A tyrosine, set on an alanine-rich helix beside a strand, is the landmark of this site on a GPW/gp25 family protein from Oceanospirillales. The binder is a 65-residue helical miniprotein.

Target sequence: MSESIDIHTGQPLNREQRIVQNIQVILTTPLQSMVMRREVGSRLNELIDNPVNAAWLTDVYAEAAAAIARWEPDFIVDSFQPVSLTPGNVIINIIGKDAQTGQPLTLSEITLNK

Starting binder: PILFYGILAIVSVIINFPGNPEIVREGKRILREAVRELRENPEELEGISRERYERLMRRVREVLQ

Co-folded model of the target and the binder:
Amino acid sequence: MSESIDIHTGQPLNREQRIVQNIQVILTTPLQSMVMRREVGSRLNELIDNPVNAAWLTDVYAEAAAAIARWEPDFIVDSFQPVSLTPGNVIINIIGKDAQTGQPLTLSEITLNK
Amino acid sequence: PILFYGILAIVSVIINFPGNPEIVREGKRILREAVRELRENPEELEGISRERYERLMRRVREVLQ
């Protein structure tokens, strides 16, 4: 039997807790694919006259979705919700589902470090 | 599949700011262009399951209506 362990405490994790922990790790690790997001985010920035935050947030969401899809395929992202959007303090909710069980799964207050 | 995840992001931004008509209007315009590009470039769906594609397109239709 394969068991997931909380990397901070060493305690056993259930499947949902494992997914949350993995996504937190994924999103706090520097991402190197940002050259391509310029094509998506820049188009939105050029066409939305105000505020610049919408174009930036689009880039953040796209990068997060791509990273999660690459590194945690057990979670299917449907959408994101902002909780806090200040420089150095980006917190979002991630709405999606468990790919294996089909159960809806919302990941609350996930911190993004850039 | 950068375009696919870009579409997902645009949908989220539109939903996040329903009271901002400029974001909603321009977001929908860009969304329509991105969906057209996705249909014309099916290689952007490489590695994307049928289920993920169908779920995203359903949300796209809901937003654009």

All structures and effects described here are computed predictions, plausible but untested by experiment.

The binder's first helix lies across that tyrosine, Tyr61, and reaches the target strand around Phe80. Its second and third helices add contacts on the flanks. Each variant is made from, and compared with, the baseline: the best design so far.

## Variant 1: position 12

Changing binder Ser12 to Met seems to hurt predicted binding badly. Serine rests against target Tyr61 and hydrogen bonds to the Phe80 backbone. Methionine, longer and lacking a hydroxyl, probably cannot fit there, and the binder has no reliable placement.

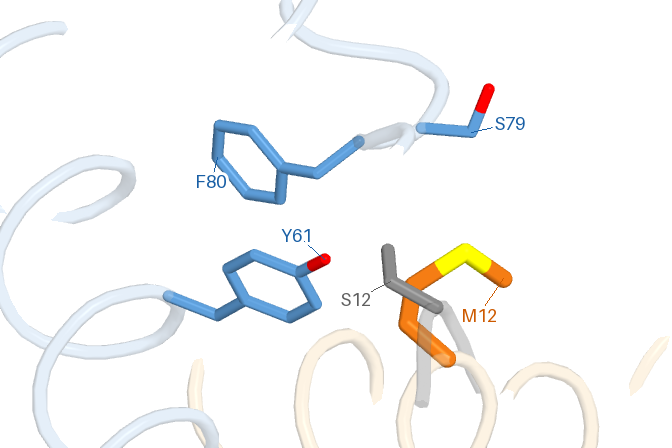
Binder Ser12 to Met, with the old side chain gray, the new one orange, and target Tyr61, Ser79 and Phe80 blue. Only one of the repeated predictions is pictured each time, with dashes for its possible hydrogen bonds; a bond that most other predictions lack is treated as absent in the text.

## Variant 2: positions 23 and 29

After Ile23 to Lys and Arg29 to Asp, the binder is predicted to bind far more loosely. In the baseline, Ile23 meets target Ala54 and Arg29 grazes target Leu47. The variant's pose is uncertain, and either charge change could be responsible.

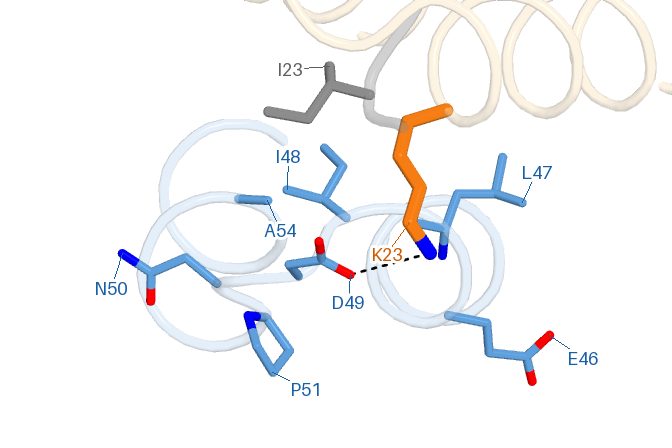
Binder Ile23 to Lys, with target Leu47, Asp49 and Ala54.

## Variant 3: position 8

Predicted binding with Leu8 to Phe worsens sharply. The binder's leucine nestles against Val77, Asp78 and Phe80 of the target strand. No dependable pose emerges with phenylalanine, suggesting that a rigid ring is too bulky here.

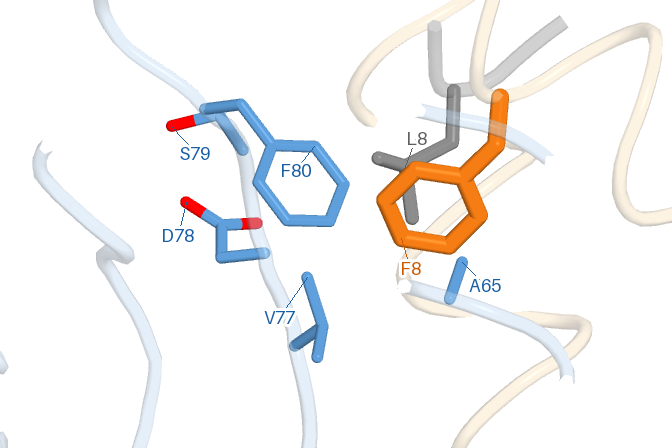
Binder Leu8 to Phe, with target Val77, Asp78 and Phe80.

## Variant 4: positions 8 and 37

Changing Leu8 to Lys and Glu37 to Met seems to hurt greatly in the model, leaving the pose unresolved. Lysine brings charge to the binder's largely nonpolar contact with the strand, while methionine cannot keep Glu37's salt bridge to target Arg43. Both may contribute.

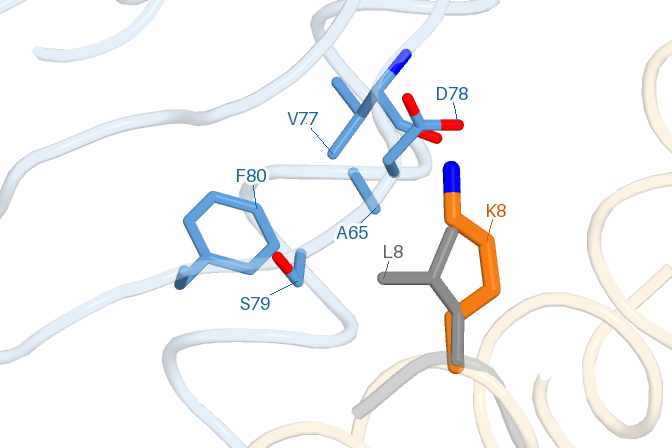
Binder Leu8 to Lys, laid onto the baseline pose, with target Val77, Asp78 and Phe80.

## Variant 5: positions 17 and 26

After Phe17 to Ile and Glu26 to Asn, much looser binding is expected. Phe17, in a binder loop, leans on target Leu57, whereas Glu26 only brushes target Leu47. Losing the ring may explain why the binder no longer docks convincingly, but the mutations are not tested separately.

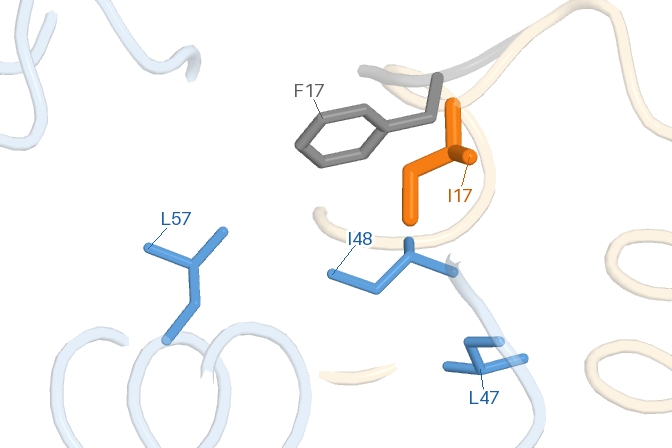
Binder Phe17 to Ile, with target Leu47, Ile48 and Leu57.

## Variant 6: position 9

Modelled binding with Ala9 to Leu worsens greatly. The binder's alanine tucks its methyl group among target Thr58, Tyr61 and Ala62. Leucine probably forces the two helices apart, and no clear pose remains.

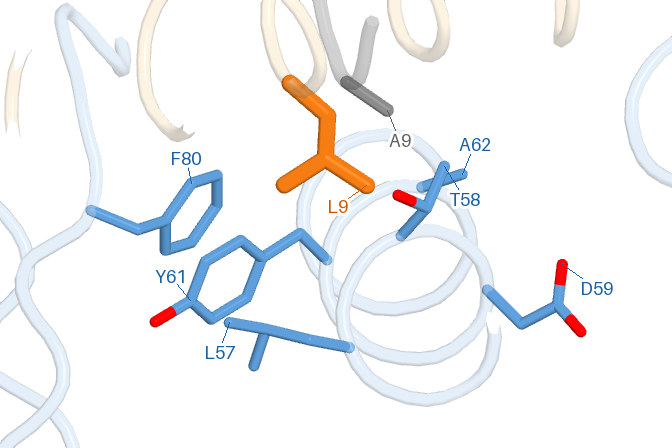
Binder Ala9 to Leu, with target Thr58, Tyr61 and Ala62.

## Variant 7: position 51

The Glu51 to Trp mutation seems to hurt predicted binding. The binder's third helix trades a salt bridge with target Lys97 for packing against Ile76 and Lys97, and binder Glu26 settles onto target Leu47. The added packing apparently does not repay the lost charge pair.

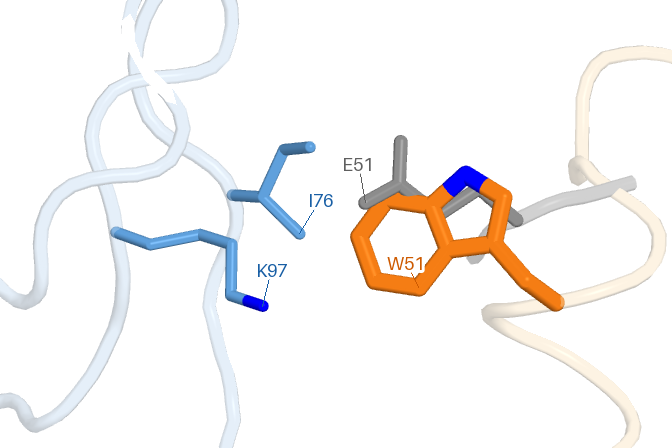
Binder Glu51 to Trp, with target Ile76 and Lys97.

## Variant 8: position 5

After Tyr5 to Met, the binder is expected to bind more loosely. Tyrosine spans target Ala65, Ala66 and Ala69, but methionine misses Ala69. Alanines make a shallow surface, which a broad ring probably covers better than a flexible chain.

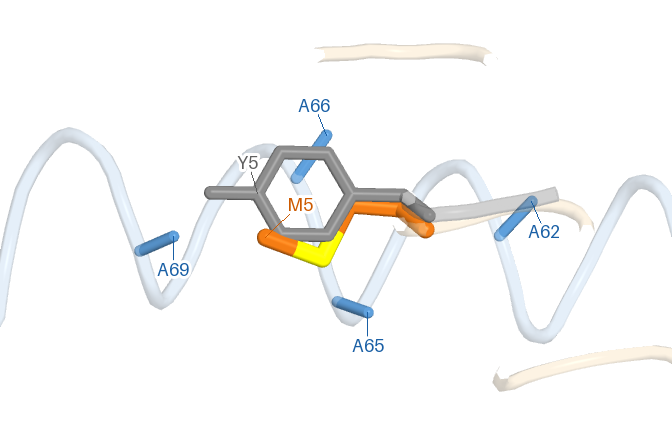
Binder Tyr5 to Met, with target Ala65, Ala66 and Ala69.

## Variant 9: positions 22 and 52

Predicted binding with Glu22 to Tyr and Arg52 to Val holds about level. The binder's new valine keeps arginine's contact with target Ile76. Binder position 22 goes from skimming target Asp49 to lying against Leu47, while binder Ile23 leaves target Ala54. Gain and loss may cancel, and neither mutation is kept.

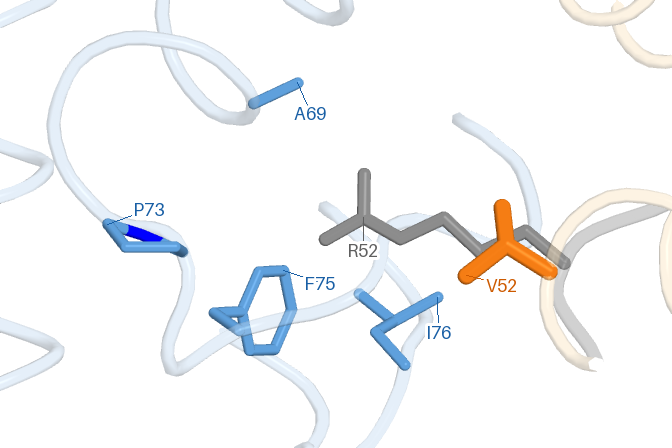
Binder Arg52 to Val, with target Phe75 and Ile76.

## Variant 10: positions 12 and 22

Changing Ser12 to Asn and Glu22 to Asp seems to hurt modelled binding severely, with no trustworthy pose. Asparagine can hydrogen bond, but may be too large for serine's place by target Tyr61 and Phe80. Binder Glu22 hardly reaches target Asp49, though its mutation could also matter.

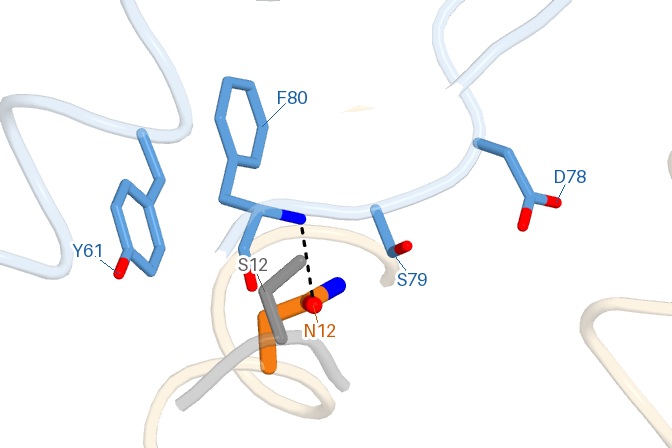
Binder Ser12 to Asn, with target Tyr61 and Phe80.

## Variant 11: position 2

After Ile2 to Pro, the binder is predicted to bind about as before. A marginal contact with target Val40 disappears, and binder Arg59 gains a hydrogen bond to the target's Asp78 backbone. Proline is often tolerated at the start of a helix, which may apply here. The baseline stays.

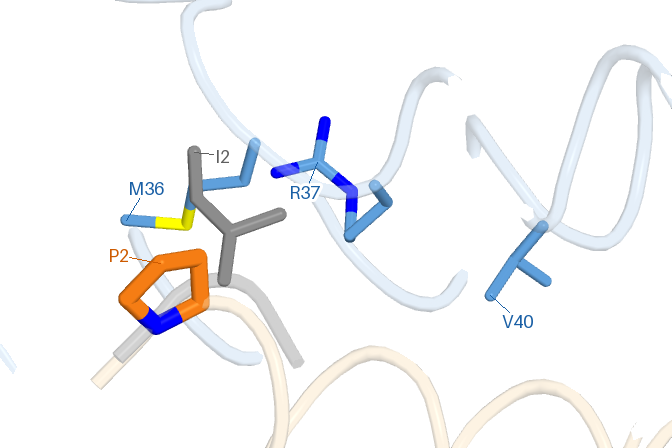
Binder Ile2 to Pro, with target Met36, Arg37 and Val40.

## Variant 12: position 5

Computed binding with Tyr5 to Val worsens. Like methionine, valine touches target Ala65 and Ala66 but misses Ala69. Binder Arg59 picks up contact with target Asp78, yet covering the whole alanine patch seems to matter more.

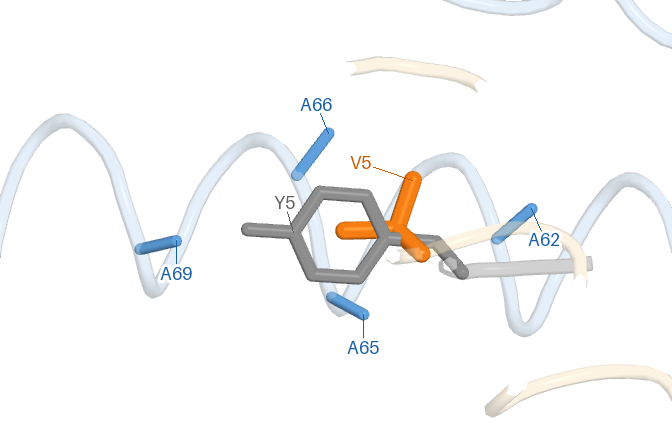
Binder Tyr5 to Val, with target Ala65, Ala66 and Ala69.

## Variant 13: positions 5 and 9

Combining Tyr5 to Val with Ala9 to Met seems to hurt predicted binding drastically. Valine alone costs less and still docks, whereas this pair finds no secure pose. That points to methionine, which presumably overfills the space by target Thr58, Tyr61 and Ala62.

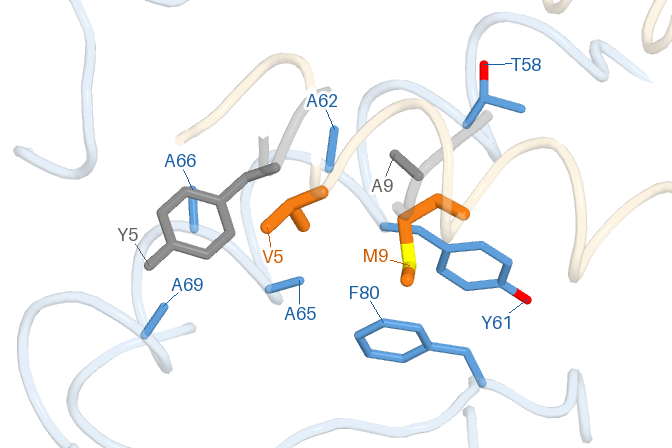
Binder Ala9 to Met and Tyr5 to Val, with target Thr58, Tyr61, Ala62 and Ala69.

## Variant 14: positions 12 and 55

After Ser12 to Thr and Arg55 to Ala, the model predicts far looser binding and cannot place the binder reliably. Threonine adds a methyl group near target Tyr61 and Phe80. Alanine gives up a salt bridge to target Asp78, while also removing a like charge near Lys97. This variant alone cannot separate those effects.

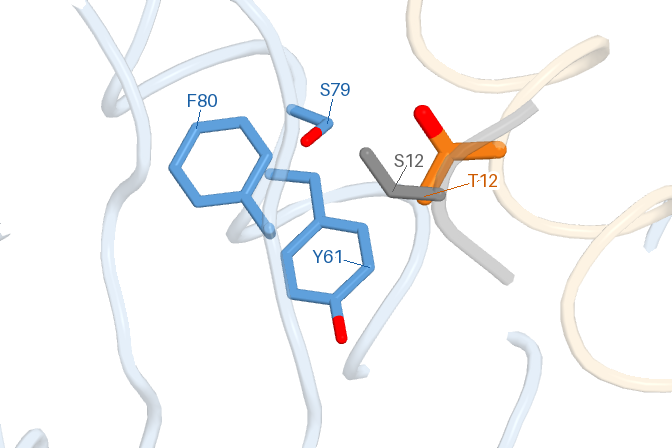
Binder Ser12 to Thr, with target Tyr61, Ser79 and Phe80.

## Variant 15: position 12

Predicted binding with Ser12 to Thr alone worsens greatly, and the pose is uncertain even with binder Arg55 intact. Threonine retains a hydroxyl that could bond to the target's Phe80 backbone, so the likely problem is room for its branch beside Tyr61.

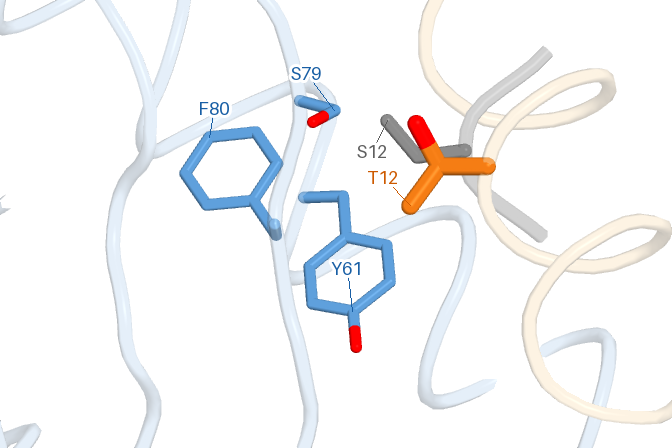
Binder Ser12 to Thr, beside target Tyr61, Ser79 and Phe80.

## Variant 16: positions 10 and 51

Changing Ile10 to Asp and Glu51 to Asp seems to hurt computed binding heavily, leaving no convincing complex. Binder Ile10 lightly touches target Thr58, and a charge there may be costly to shield from water. Shortening Glu51 could also strain its salt bridge to target Lys97.

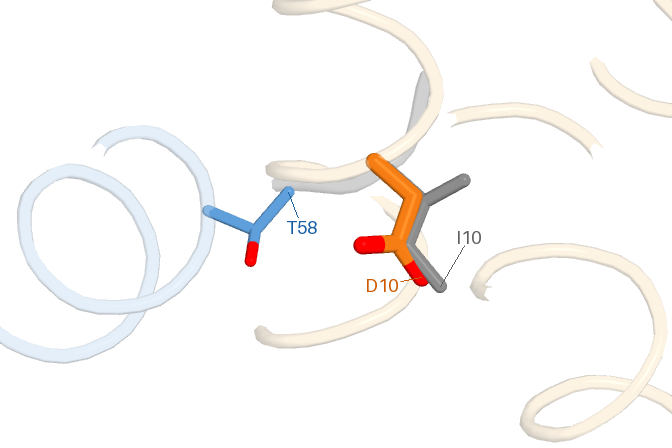
Binder Ile10 to Asp, with target Thr58.

## Variant 17: positions 2 and 12

After Ile2 to Met and Ser12 to His, the binder is expected to bind much more loosely, with no settled pose. Its Ile2 only grazes target Val40, while Ser12 sits against target Tyr61 and Phe80. Crowding by histidine would match the other serine replacements, though it is not isolated here.

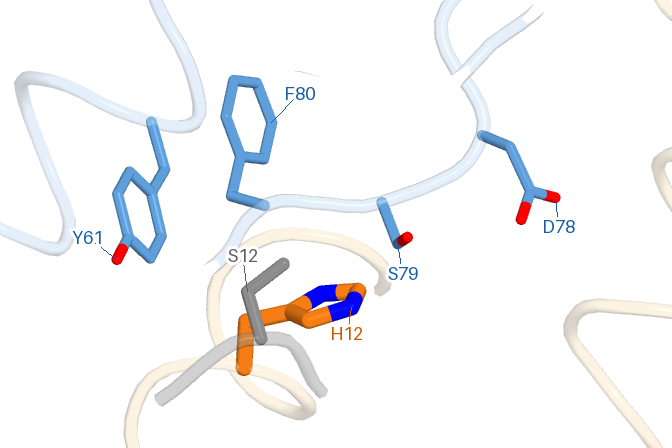
Binder Ser12 to His, with target Tyr61 and Phe80.

## Variant 18: positions 40 and 59

Predicted binding with Glu40 to Ala and Arg59 to Asp improves. Binder position 40 makes no lasting target contact before or after, and position 59 merely loses faint contacts with target Asp78 and Ser79. The contacts do not explain the gain. Both mutations enter the baseline.

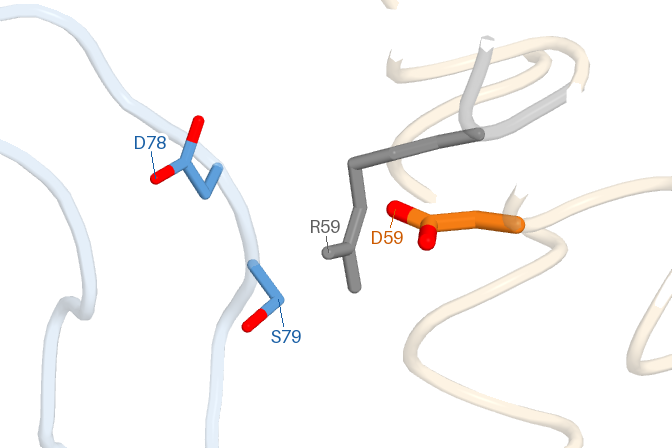
Binder Arg59 to Asp, with target Asp78 and Ser79.

## Variant 19: position 6

The Gly6 to Arg mutation seems to help predicted binding. The binder's glycine scarcely reaches target Ala62, whereas arginine forms a salt bridge with target Asp59. Replacing glycine may also steady the helix.

The pose shifts too, so the bridge may be only part of the gain. Binder Val13 exchanges target Thr58 for Ala54, binder Phe17 reaches target Pro82, and binder Glu26 replaces Ile23 against target Ala54. The mutation is kept.

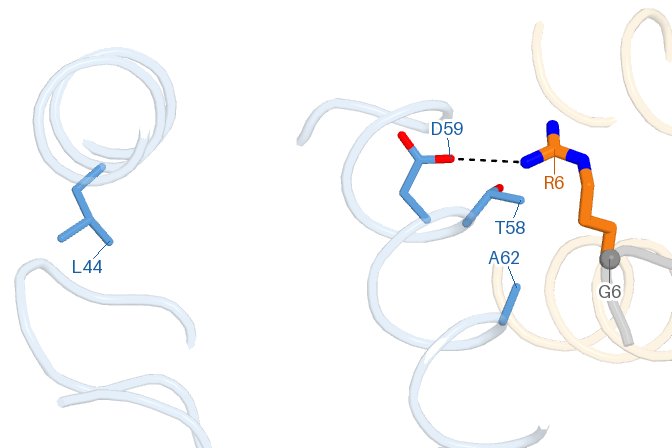
Binder Gly6 to Arg, with target Thr58, Asp59 and Ala62.

## What this target wants

The best design carries Gly6 to Arg, Glu40 to Ala and Arg59 to Asp. It is predicted to bind far better than the start, with a confidently modelled interface.

Final binder: PILFYRILAIVSVIINFPGNPEIVREGKRILREAVRELRANPEELEGISRERYERLMRDVREVLQ

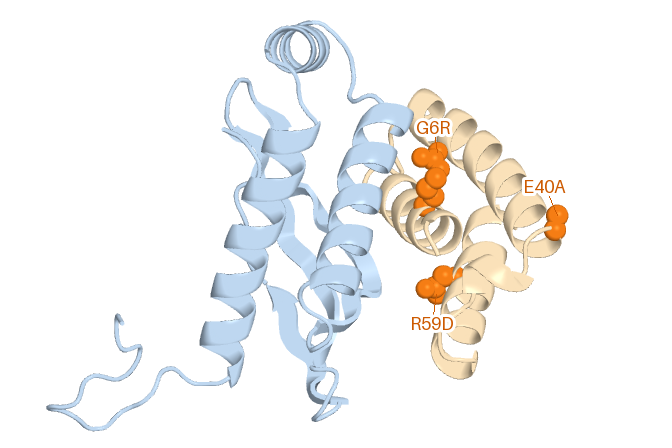
The final complex, with the target pale blue, the binder pale orange, and side chains that differ from the start as orange spheres.

The predictions favor a first helix with small residues facing target Tyr61: alanine at binder position 9, and serine at 12 to bond with the target's Phe80 backbone. Around them, they favor tyrosine at 5 over the alanine patch, leucine at 8 against the strand, and arginine at 6 to pair with target Asp59.

In the final model, binder Asn16 also hydrogen bonds to target Tyr61 and the Phe80 backbone, while the binder's nonpolar Val13 and Phe17 cover target Leu57. No variant tests these positions individually.

The predictions argue against enlarging binder positions 9 or 12, placing phenylalanine at 8, trading the ring at 5 for a smaller side chain, or putting tryptophan at 51. Binder positions 2, 22 and 52 appear more forgiving, but at position 12 even one extra methyl group is predicted to cost dearly.